# Side-chain swaps in a nanobody against a bacterial HicB-like antitoxin

The target is a bacterial HicB-like antitoxin domain-containing protein.

Target sequence: MKTFILKVVLAEEEDGRWSASIPALSGCSSWGYSKQEALDNIKDAAEIYIEDMIDSGEGIPAPSDKLEVMEEPAVAVSL

Starting nanobody, numbered sequentially along the chain: QVQLVESGGGLVQAGGSLRLSCAASGFTFRIHFMYWYRQAPGKEREWVAAIKVRGGRTEYADSVKGRFTISRDNAKNTVYLQMNSLKPEDTAVYYCYVYVGGDYWGQGTQVTVSA

Here is the predicted structure of the unmutated complex.
């Protein structure tokens, strides 16, 4: 099992929705009605995105085996 | 770029069924939630159904729960809406929707349910 720590850009939209995107994963975006829902949804998308990258042999973000304190929104993806 | 094309709308009697399709292109389909919305004349566009990316997880508006089924075929980049037990209140233009760094809508397909 490998764990990937991915920074997330979160924004509250004008209509009250929360958008989420992962800059390290081009085209990976989602949204939710709350901050936590948006994070849960983008985590689901990122899991599939990274699975596809591993299957193709493309470069992926380095997995993490260290305890880190994150000062920015992020998701942990364990595959 | 991002394109969504709905089809399958038409005229049907109350109690009937229709199946809508939305062909998607220009983005990585399998990692994005897909949604159906509808808009009746003189009303605001309202959410109908959503399908997530893993485990076939789906959500429905209370007004359609038990009658409508959303599904997706990732191999064909297509999302479907099976509409059963149709009512005149279901009459609307049905829109496919996706968020890919921004909001994208199809042109819509008309569904008309006669009494």
């Amino acid at each position: 099992m490998k764990t990937f720590i991915l920074k997330v850009v979160l924004a509250e939209e004008e209509d009250g929705r929360w958008s989420a995107s992962i800059p390290a994963l081009s085209g990976c975006s989602s949204w939710g009605y709350s901050k936590q829902e948006a994070l849960d949804n983008i985590k689901d998308a990122a899991e599939i995105y990274i699975e596809d990258m591993i299957d193709s042999g493309e470069g992926i973000p380095a997995p993490s085996d260290k305890l880190e304190v994150m000062e920015e929104p992020a998701v942990a993806v364990s595959l | 770029q991002v394109q969504l094309v709905e089809s399958g709308g038409g005229l049907v009697q109350a109690g009937g069924s229709l199946r809508l399709s939305c062909a998607a292109s220009g983005f990585t389909f399998r990692i994005h939630f897909m949604y159906w919305y509808r808009q009746a004349p003189g009303k605001e566009r309202e959410w109908v159904a959503a399908i997530k990316v893993r485990g076939g997880r789906t959500e429905y508006a209370d007004s359609v729960k038990g009658r409508f089924t959303i599904s997706r075929d990732n191999a064909k980049n297509t999302v479907y809406l099976q509409m059963n037990s149709l009512k005149p209140e279901d009459t609307a233009v049905y829109y496919c929707y996706v968020y890919v760094g921004g909001d994208y809508w199809g042109q819509g397909t008309q569904v008309t349910v006669s009494a």

Every structure and outcome here is a computed prediction, and none is a laboratory measurement.

## Along the target's helix and strands

Statement: the binder swap Arg30Tyr, in CDR1, would impair recognition of the target. True?

Prediction: Not true; recognition stays about steady. Arg30 lies against target Ile48 and Asp52 and forms a salt bridge with the aspartate. Tyrosine touches the same residues and offers Asp52 a hydrogen bond instead, while binder Arg54 loses its salt bridge to target Glu47. A positive charge seems optional at position 30. The starting sequence remains the working design.

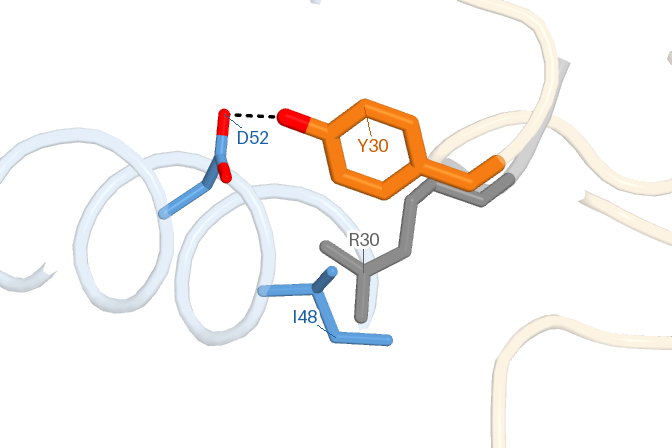
Arg30Tyr beside target Ile48 and Asp52, with the old side chain gray, the new one orange and target residues blue. Only one of the repeated predictions is pictured each time, with dashes for its possible hydrogen bonds; the text counts only contacts that most of the models share.

Would the Arg57His variant, in CDR2, bind the target less well than the working design?

Prediction: No, about as well. Arg57 forms a salt bridge with Asp44 on the target's helix. The shorter, mostly neutral histidine cannot be placed reliably, so its contacts are unknown. The salt bridge may contribute little. Arg57 stays.

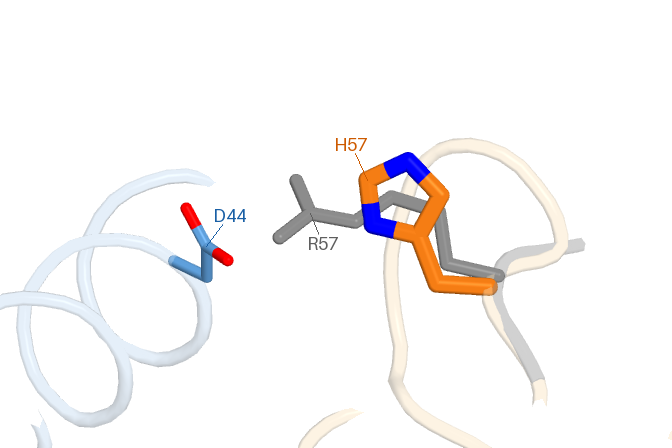
Arg57His near target Asp44.

Were the binder to carry Gly101Arg in CDR3, how would it fare?

Prediction: Likely on par with the working design. Gly101 hydrogen-bonds through its backbone to Ser29 on a target strand. The arginine's position is uncertain, so contacts cannot explain the result. The swap is not kept.

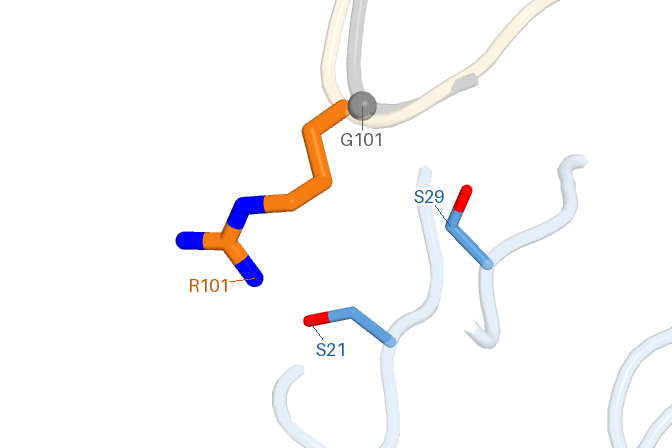
Gly101Arg near target Ser21 and Ser29.

Is Tyr35Ser, in CDR1, bad news for binding?

Prediction: No, it is roughly neutral. Tyr35 rests against target Trp31 and hydrogen-bonds to it, whereas the small serine makes no lasting contact. Meanwhile, binder Phe33 reaches Trp31, and binder Lys52 gains a salt bridge to target Glu37, which may offset the loss. Tyr35 stays.

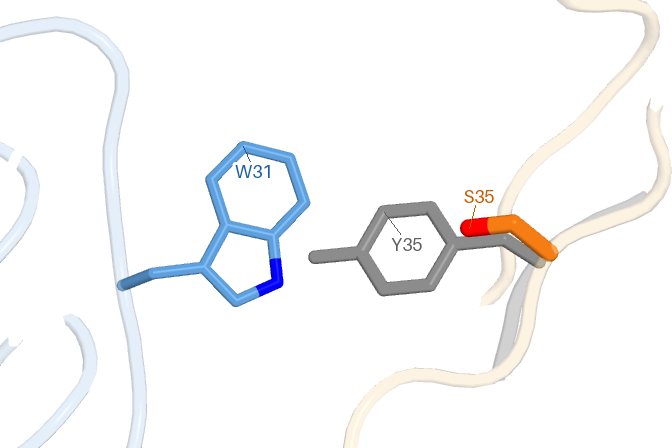
Tyr35Ser beside target Trp31.

## The loop around target Gly27

Does Gly101Tyr improve the binder's affinity for the target?

Prediction: Yes, affinity improves. Tyrosine preserves glycine's backbone bond to target Ser29, lays its ring against Ser21, Gly27 and Ser29, and hydrogen-bonds to the backbone of Gly27. Binder Phe33 also picks up contact with target Asp44. Small target residues probably leave room for a flat ring, and the loop backbone offers a polar partner. This variant becomes the working design.

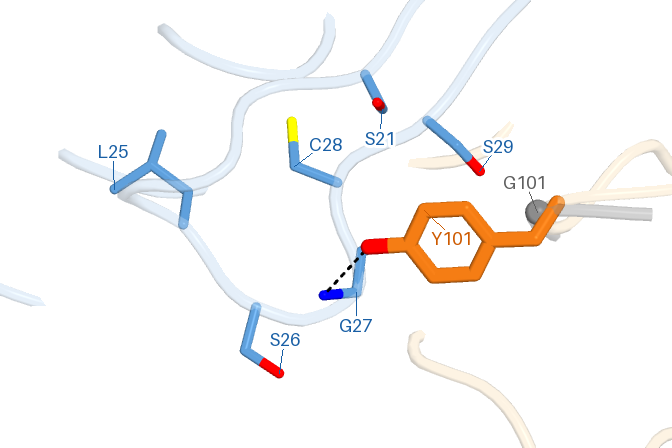
Gly101Tyr beside target Ser21, Gly27 and Ser29.

Statement: His32Gln, in CDR1, would impair recognition of the target. True?

Prediction: Not true; recognition improves. His32 hydrogen-bonds to the backbone of target Gly27. Glutamine keeps that bond and also reaches the backbone of Ser29, perhaps because its flexible amide can both donate and accept hydrogen bonds. The gain comes even though binder Phe33 loses contact with target Asp44, and binder Tyr97 stops leaning on target Trp31. Gln32 joins Tyr101 in the working design.

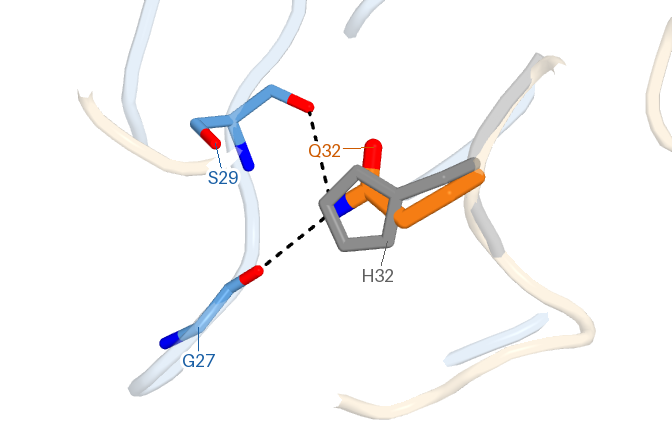
His32Gln beside target Gly27 and Ser29.

Would the Tyr101Phe variant bind less well than the working design?

Prediction: Yes, less well. Phenylalanine covers the same target residues, Ser21, Gly27 and Ser29, and retains the backbone bond to Ser29. It lacks only tyrosine's hydroxyl, and the hydrogen bond to Gly27 disappears with it. This close comparison suggests that the hydroxyl matters in its own right. Tyr101 stays.

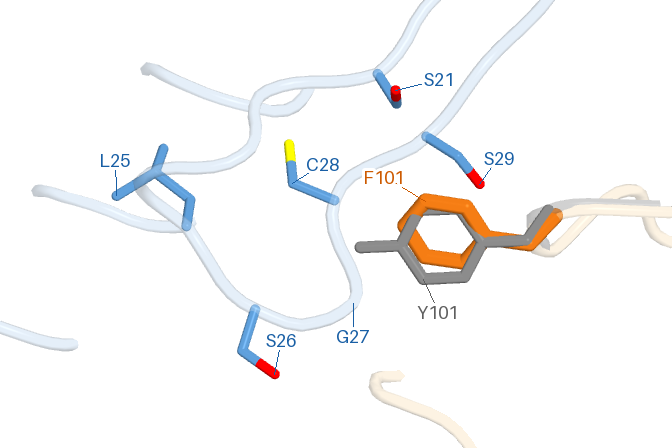
Tyr101Phe beside target Ser21, Gly27 and Ser29.

## The helix around target Ile48

Were the binder to carry Arg30Leu, how would it fare?

Prediction: Likely worse than the working design. Leucine still touches target Ile48 and Asp52 but cannot replace arginine's salt bridge. Since tyrosine was tolerated here in an earlier background, the position seems to need a polar partner for Asp52, whether charged or not. Arg30 stays.

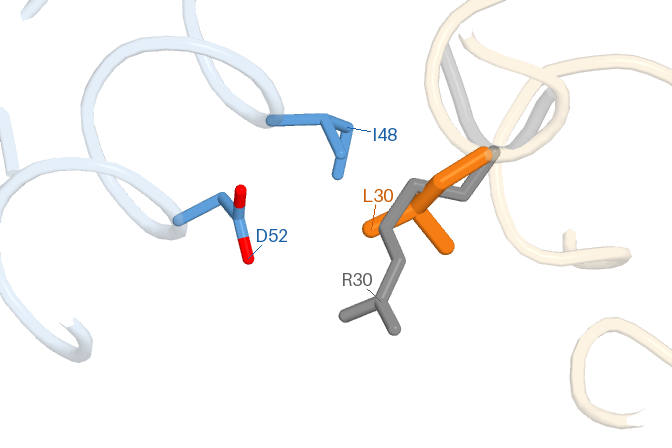
Arg30Leu beside target Ile48 and Asp52.

Is Val53Ser, in CDR2, bad news for binding?

Prediction: Yes, binding suffers. Valine sits against target Asp44 and Ile48, while serine touches only Ile48. Binder Phe33 regains Asp44, but Arg30 loses Ile48 and Gln32 loses its bond to target Ser29. Valine's branched, nonpolar side chain probably fills this space better and helps seat its neighbors. The swap is dropped.

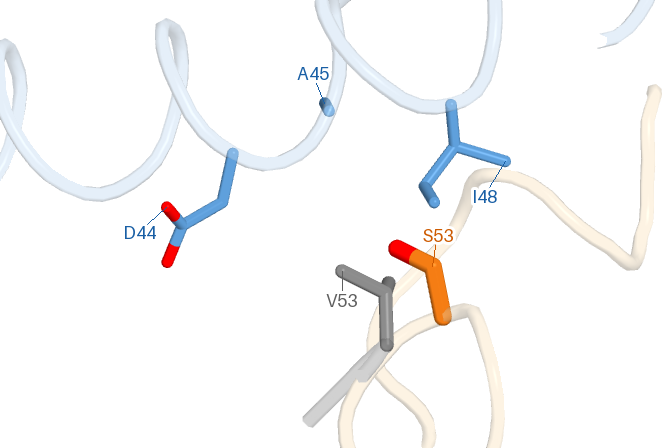
Val53Ser beside target Asp44, Ala45 and Ile48.

Does Arg54Tyr, in CDR2, improve affinity?

Prediction: No, affinity drops. In the working design, Arg54 lies along target Ile48 and forms a salt bridge with Glu51. Tyrosine keeps only the Ile48 contact. Binder Tyr97 returns to target Trp31, but Gln32 lets go of target Ser29. This acidic stretch of helix appears to favor a positive charge at position 54, so arginine stays.

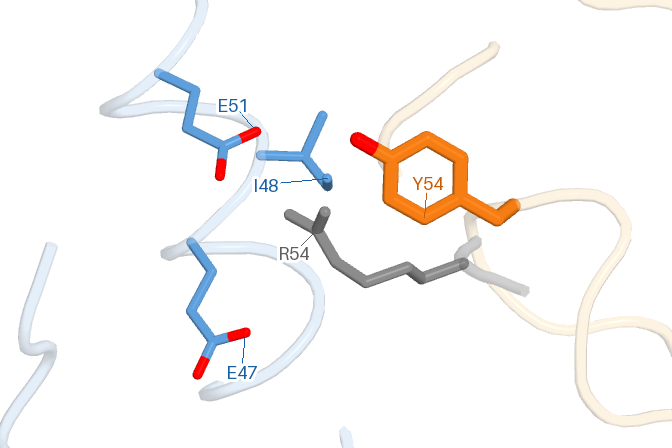
Arg54Tyr beside target Glu47, Ile48 and Glu51.

## Around target Ser29 and Asn41

Statement: Tyr101Asn would impair recognition of the target. True?

Prediction: True, and by a large margin. Asparagine holds only the backbone bond to target Ser29. The ring's contacts and the hydrogen bond to Gly27 vanish, as does binder Gln32's bond to Ser29. Polarity apparently achieves little here without tyrosine's reach and surface. Tyr101 stays.

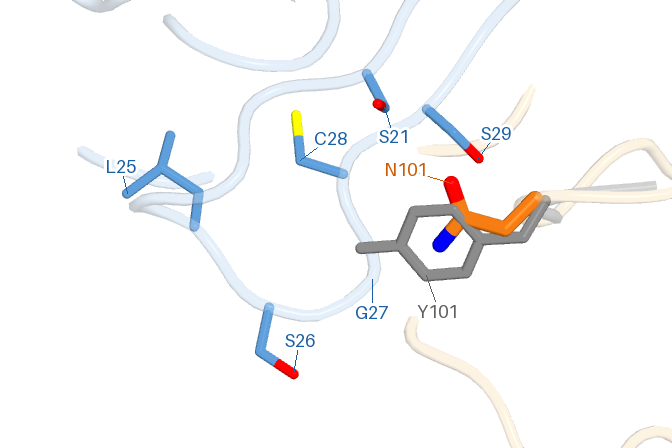
Tyr101Asn near target Ser21, Gly27 and Ser29.

Would the Tyr101Leu variant bind less well than the working design?

Prediction: Yes, less well. Leucine touches target Ser29 and keeps the backbone bond, but misses Ser21 and Gly27. Binder Arg30 also fits less closely against target Asp52, and Gln32 loses its Ser29 bond. The drop is smaller than with asparagine, suggesting that nonpolar bulk replaces part of what the ring supplies. The swap is not kept.

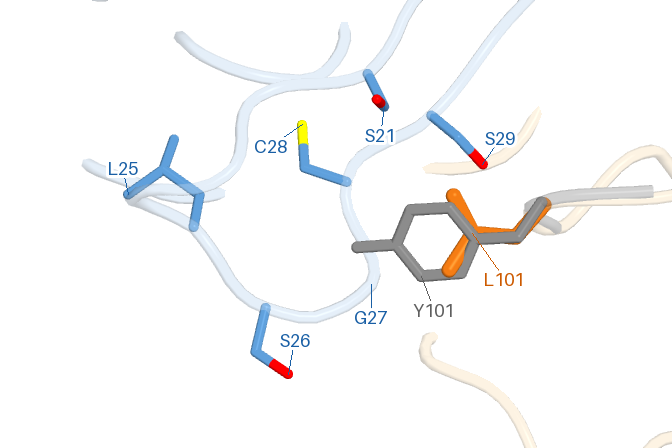
Tyr101Leu near target Ser21, Gly27 and Ser29.

Were the binder to carry Phe33Asn in CDR1, how would it fare?

Prediction: Likely better than the working design. Phenylalanine merely rests against Asn41 on the target's helix, whereas asparagine hydrogen-bonds to it. Binder Lys52 now bonds to Asn41 too, Arg54 settles against target Asp44, and Tyr97 regains target Trp31. A small amide probably suits this polar spot and lets its neighbors approach. Asn33 enters the working design, in which Tyr101 also bonds to the backbone of target Cys28.

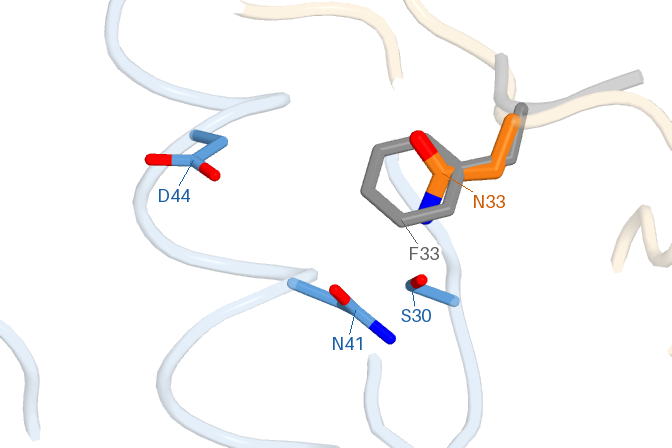
Phe33Asn near target Ser30, Asn41 and Asp44.

Is Tyr101Arg bad news for binding?

Prediction: Yes, binding suffers badly. Arginine retains the backbone bond to target Ser29 but neither the ring's contacts nor the bonds to Gly27 and Cys28. Binder Asn33 loses target Asn41, and Arg54 loses target Ile48. Arginine matched glycine earlier, so the drop probably reflects the missing tyrosine more than any harm from the charge. Tyr101 stays.

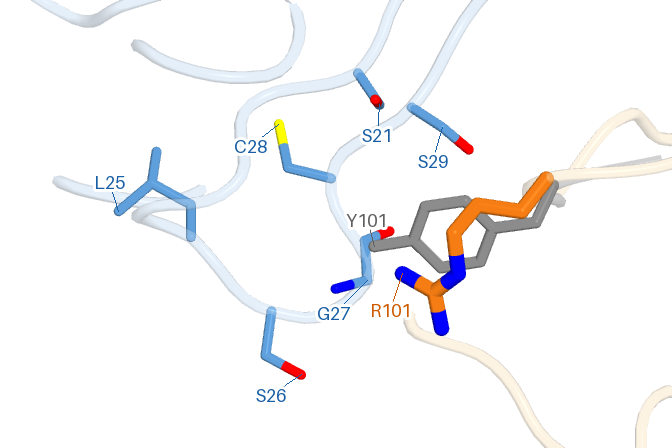
Tyr101Arg near target Ser21, Gly27, Cys28 and Ser29.

## CDR3 across the target's strands

Does Tyr97Leu improve affinity?

Prediction: No, affinity is about steady. Tyr97 hydrogen-bonds to target Arg17 and leans on Trp31. Leucine has no consistent contact with the target, and binder Tyr101 loses its bond to target Cys28. The contacts do not explain why these losses cost so little. The working design is unchanged.

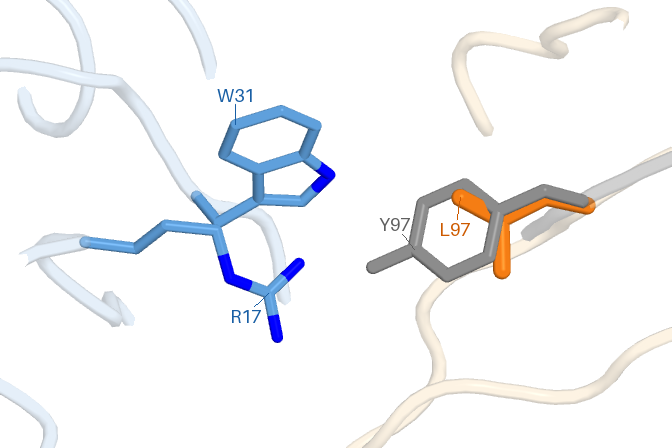
Tyr97Leu near target Arg17 and Trp31.

Statement: Tyr99Asn would impair recognition of the target. True?

Prediction: True, and severely. Tyr99 spreads across target Ser19, Ser29, Ser30 and Trp31, while asparagine reaches only Trp31. Binder Asn33 also loses its bond to Asn41, and Tyr101 loses its bonds to Cys28 and Ser29. The broad ring probably anchors CDR3 on the strands and supports the surrounding hydrogen bonds. Tyr99 stays.

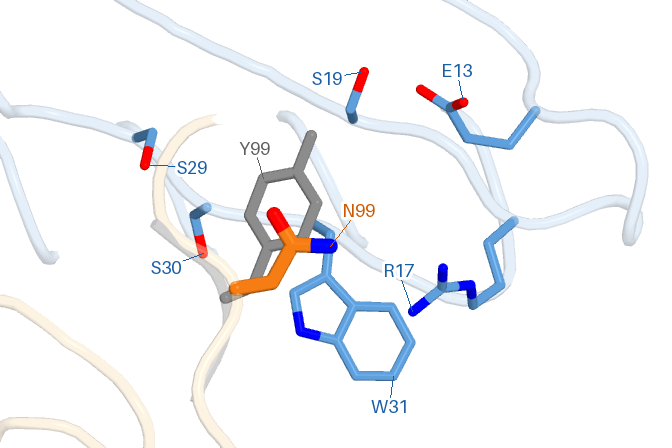
Tyr99Asn near target Ser19, Ser29, Ser30 and Trp31.

Would the Tyr101Lys variant bind less well than the working design?

Prediction: Yes, far less well. Like arginine, lysine keeps only the backbone bond to target Ser29, giving up tyrosine's contacts with Ser21, Gly27 and Cys28. Binder Asn33 again loses target Asn41. A long, flexible cation seems a poor substitute for a ring on this uncharged patch. The swap is dropped.

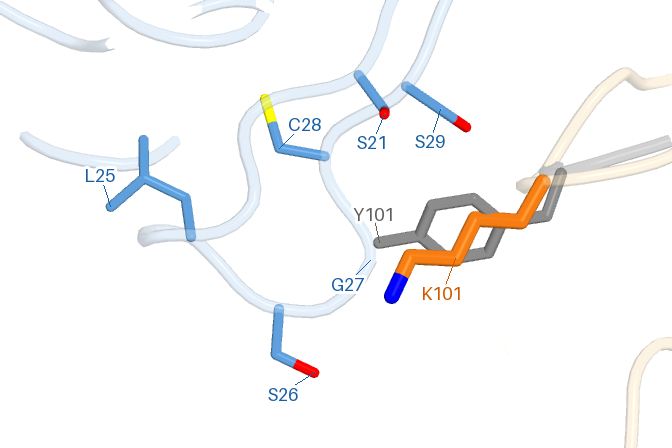
Tyr101Lys near target Ser21, Gly27, Cys28 and Ser29.

Were the binder to carry Asp103Thr, how would it fare?

Prediction: Likely worse than the working design. Asp103 forms a salt bridge with target Arg17, which the neutral threonine only grazes. Losing that charge pairing is the likely cause. Asp103 stays.

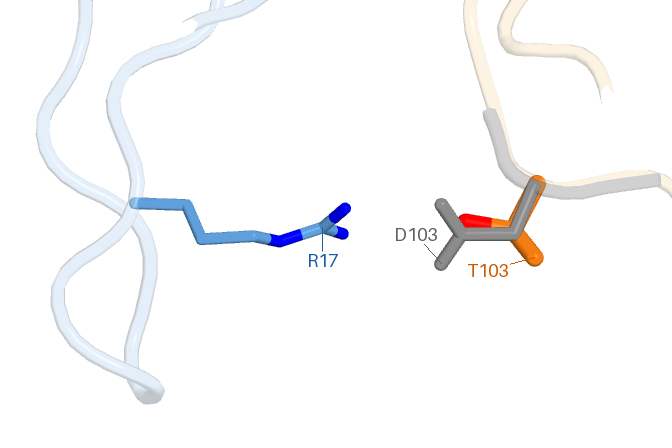
Asp103Thr beside target Arg17.

## The resulting interface

The best design carries Gly101Tyr, His32Gln and Phe33Asn. It is predicted to bind far better than the starting nanobody, although confidence in its modelled interface is only moderate.

Final sequence: QVQLVESGGGLVQAGGSLRLSCAASGFTFRIQNMYWYRQAPGKEREWVAAIKVRGGRTEYADSVKGRFTISRDNAKNTVYLQMNSLKPEDTAVYYCYVYVYGDYWGQGTQVTVSA

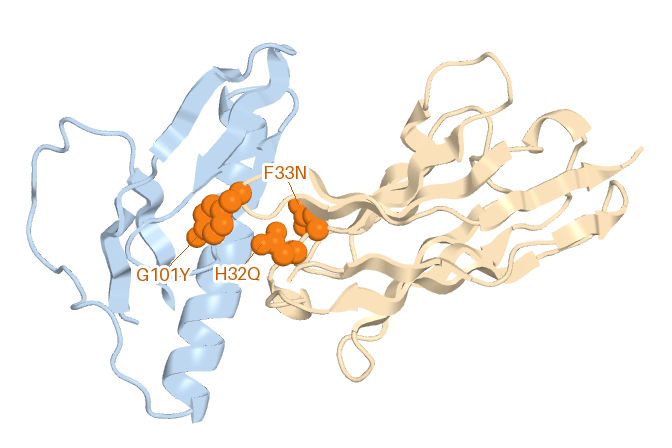
The final complex, with the target pale blue, the binder pale orange and the side chains that differ from the start shown as orange spheres.

## What this target wants from a binder

On the target's strands and adjoining loop, the predictions favor tyrosine at binder positions 99 and 101. Tyr99 covers the serine-rich surface beside Trp31. Tyr101 seems to need both its ring, to lie over small residues, and its hydroxyl, to reach the loop backbone. Nearby, they favor a negative charge at 103, opposite target Arg17.

In CDR1, they favor amides: Gln32 for the backbone of target Gly27 and Ser29, and Asn33 for target Asn41, which binder Lys52 also engages.

Along the helix, they favor nonpolar contact around target Ile48, flanked by partners for the acidic residues. That means valine at binder position 53, arginine at 54 for Glu47 and Glu51, and arginine or another polar group, such as tyrosine's hydroxyl, at 30 for Asp52. Binder Ile31 also nestles against target Cys28, Ala45, Ile48 and Tyr49, but no variant tests it.

Binder positions 35, 57 and 97 each tolerate the swap tried, so a visible contact is not always a necessary one. The predictions argue most strongly against asparagine at 99 and asparagine, arginine or lysine in place of Tyr101. They also disfavor phenylalanine or leucine at 101, serine at 53, and giving up a salt bridge at 30, 54 or 103 without a polar bond to replace it.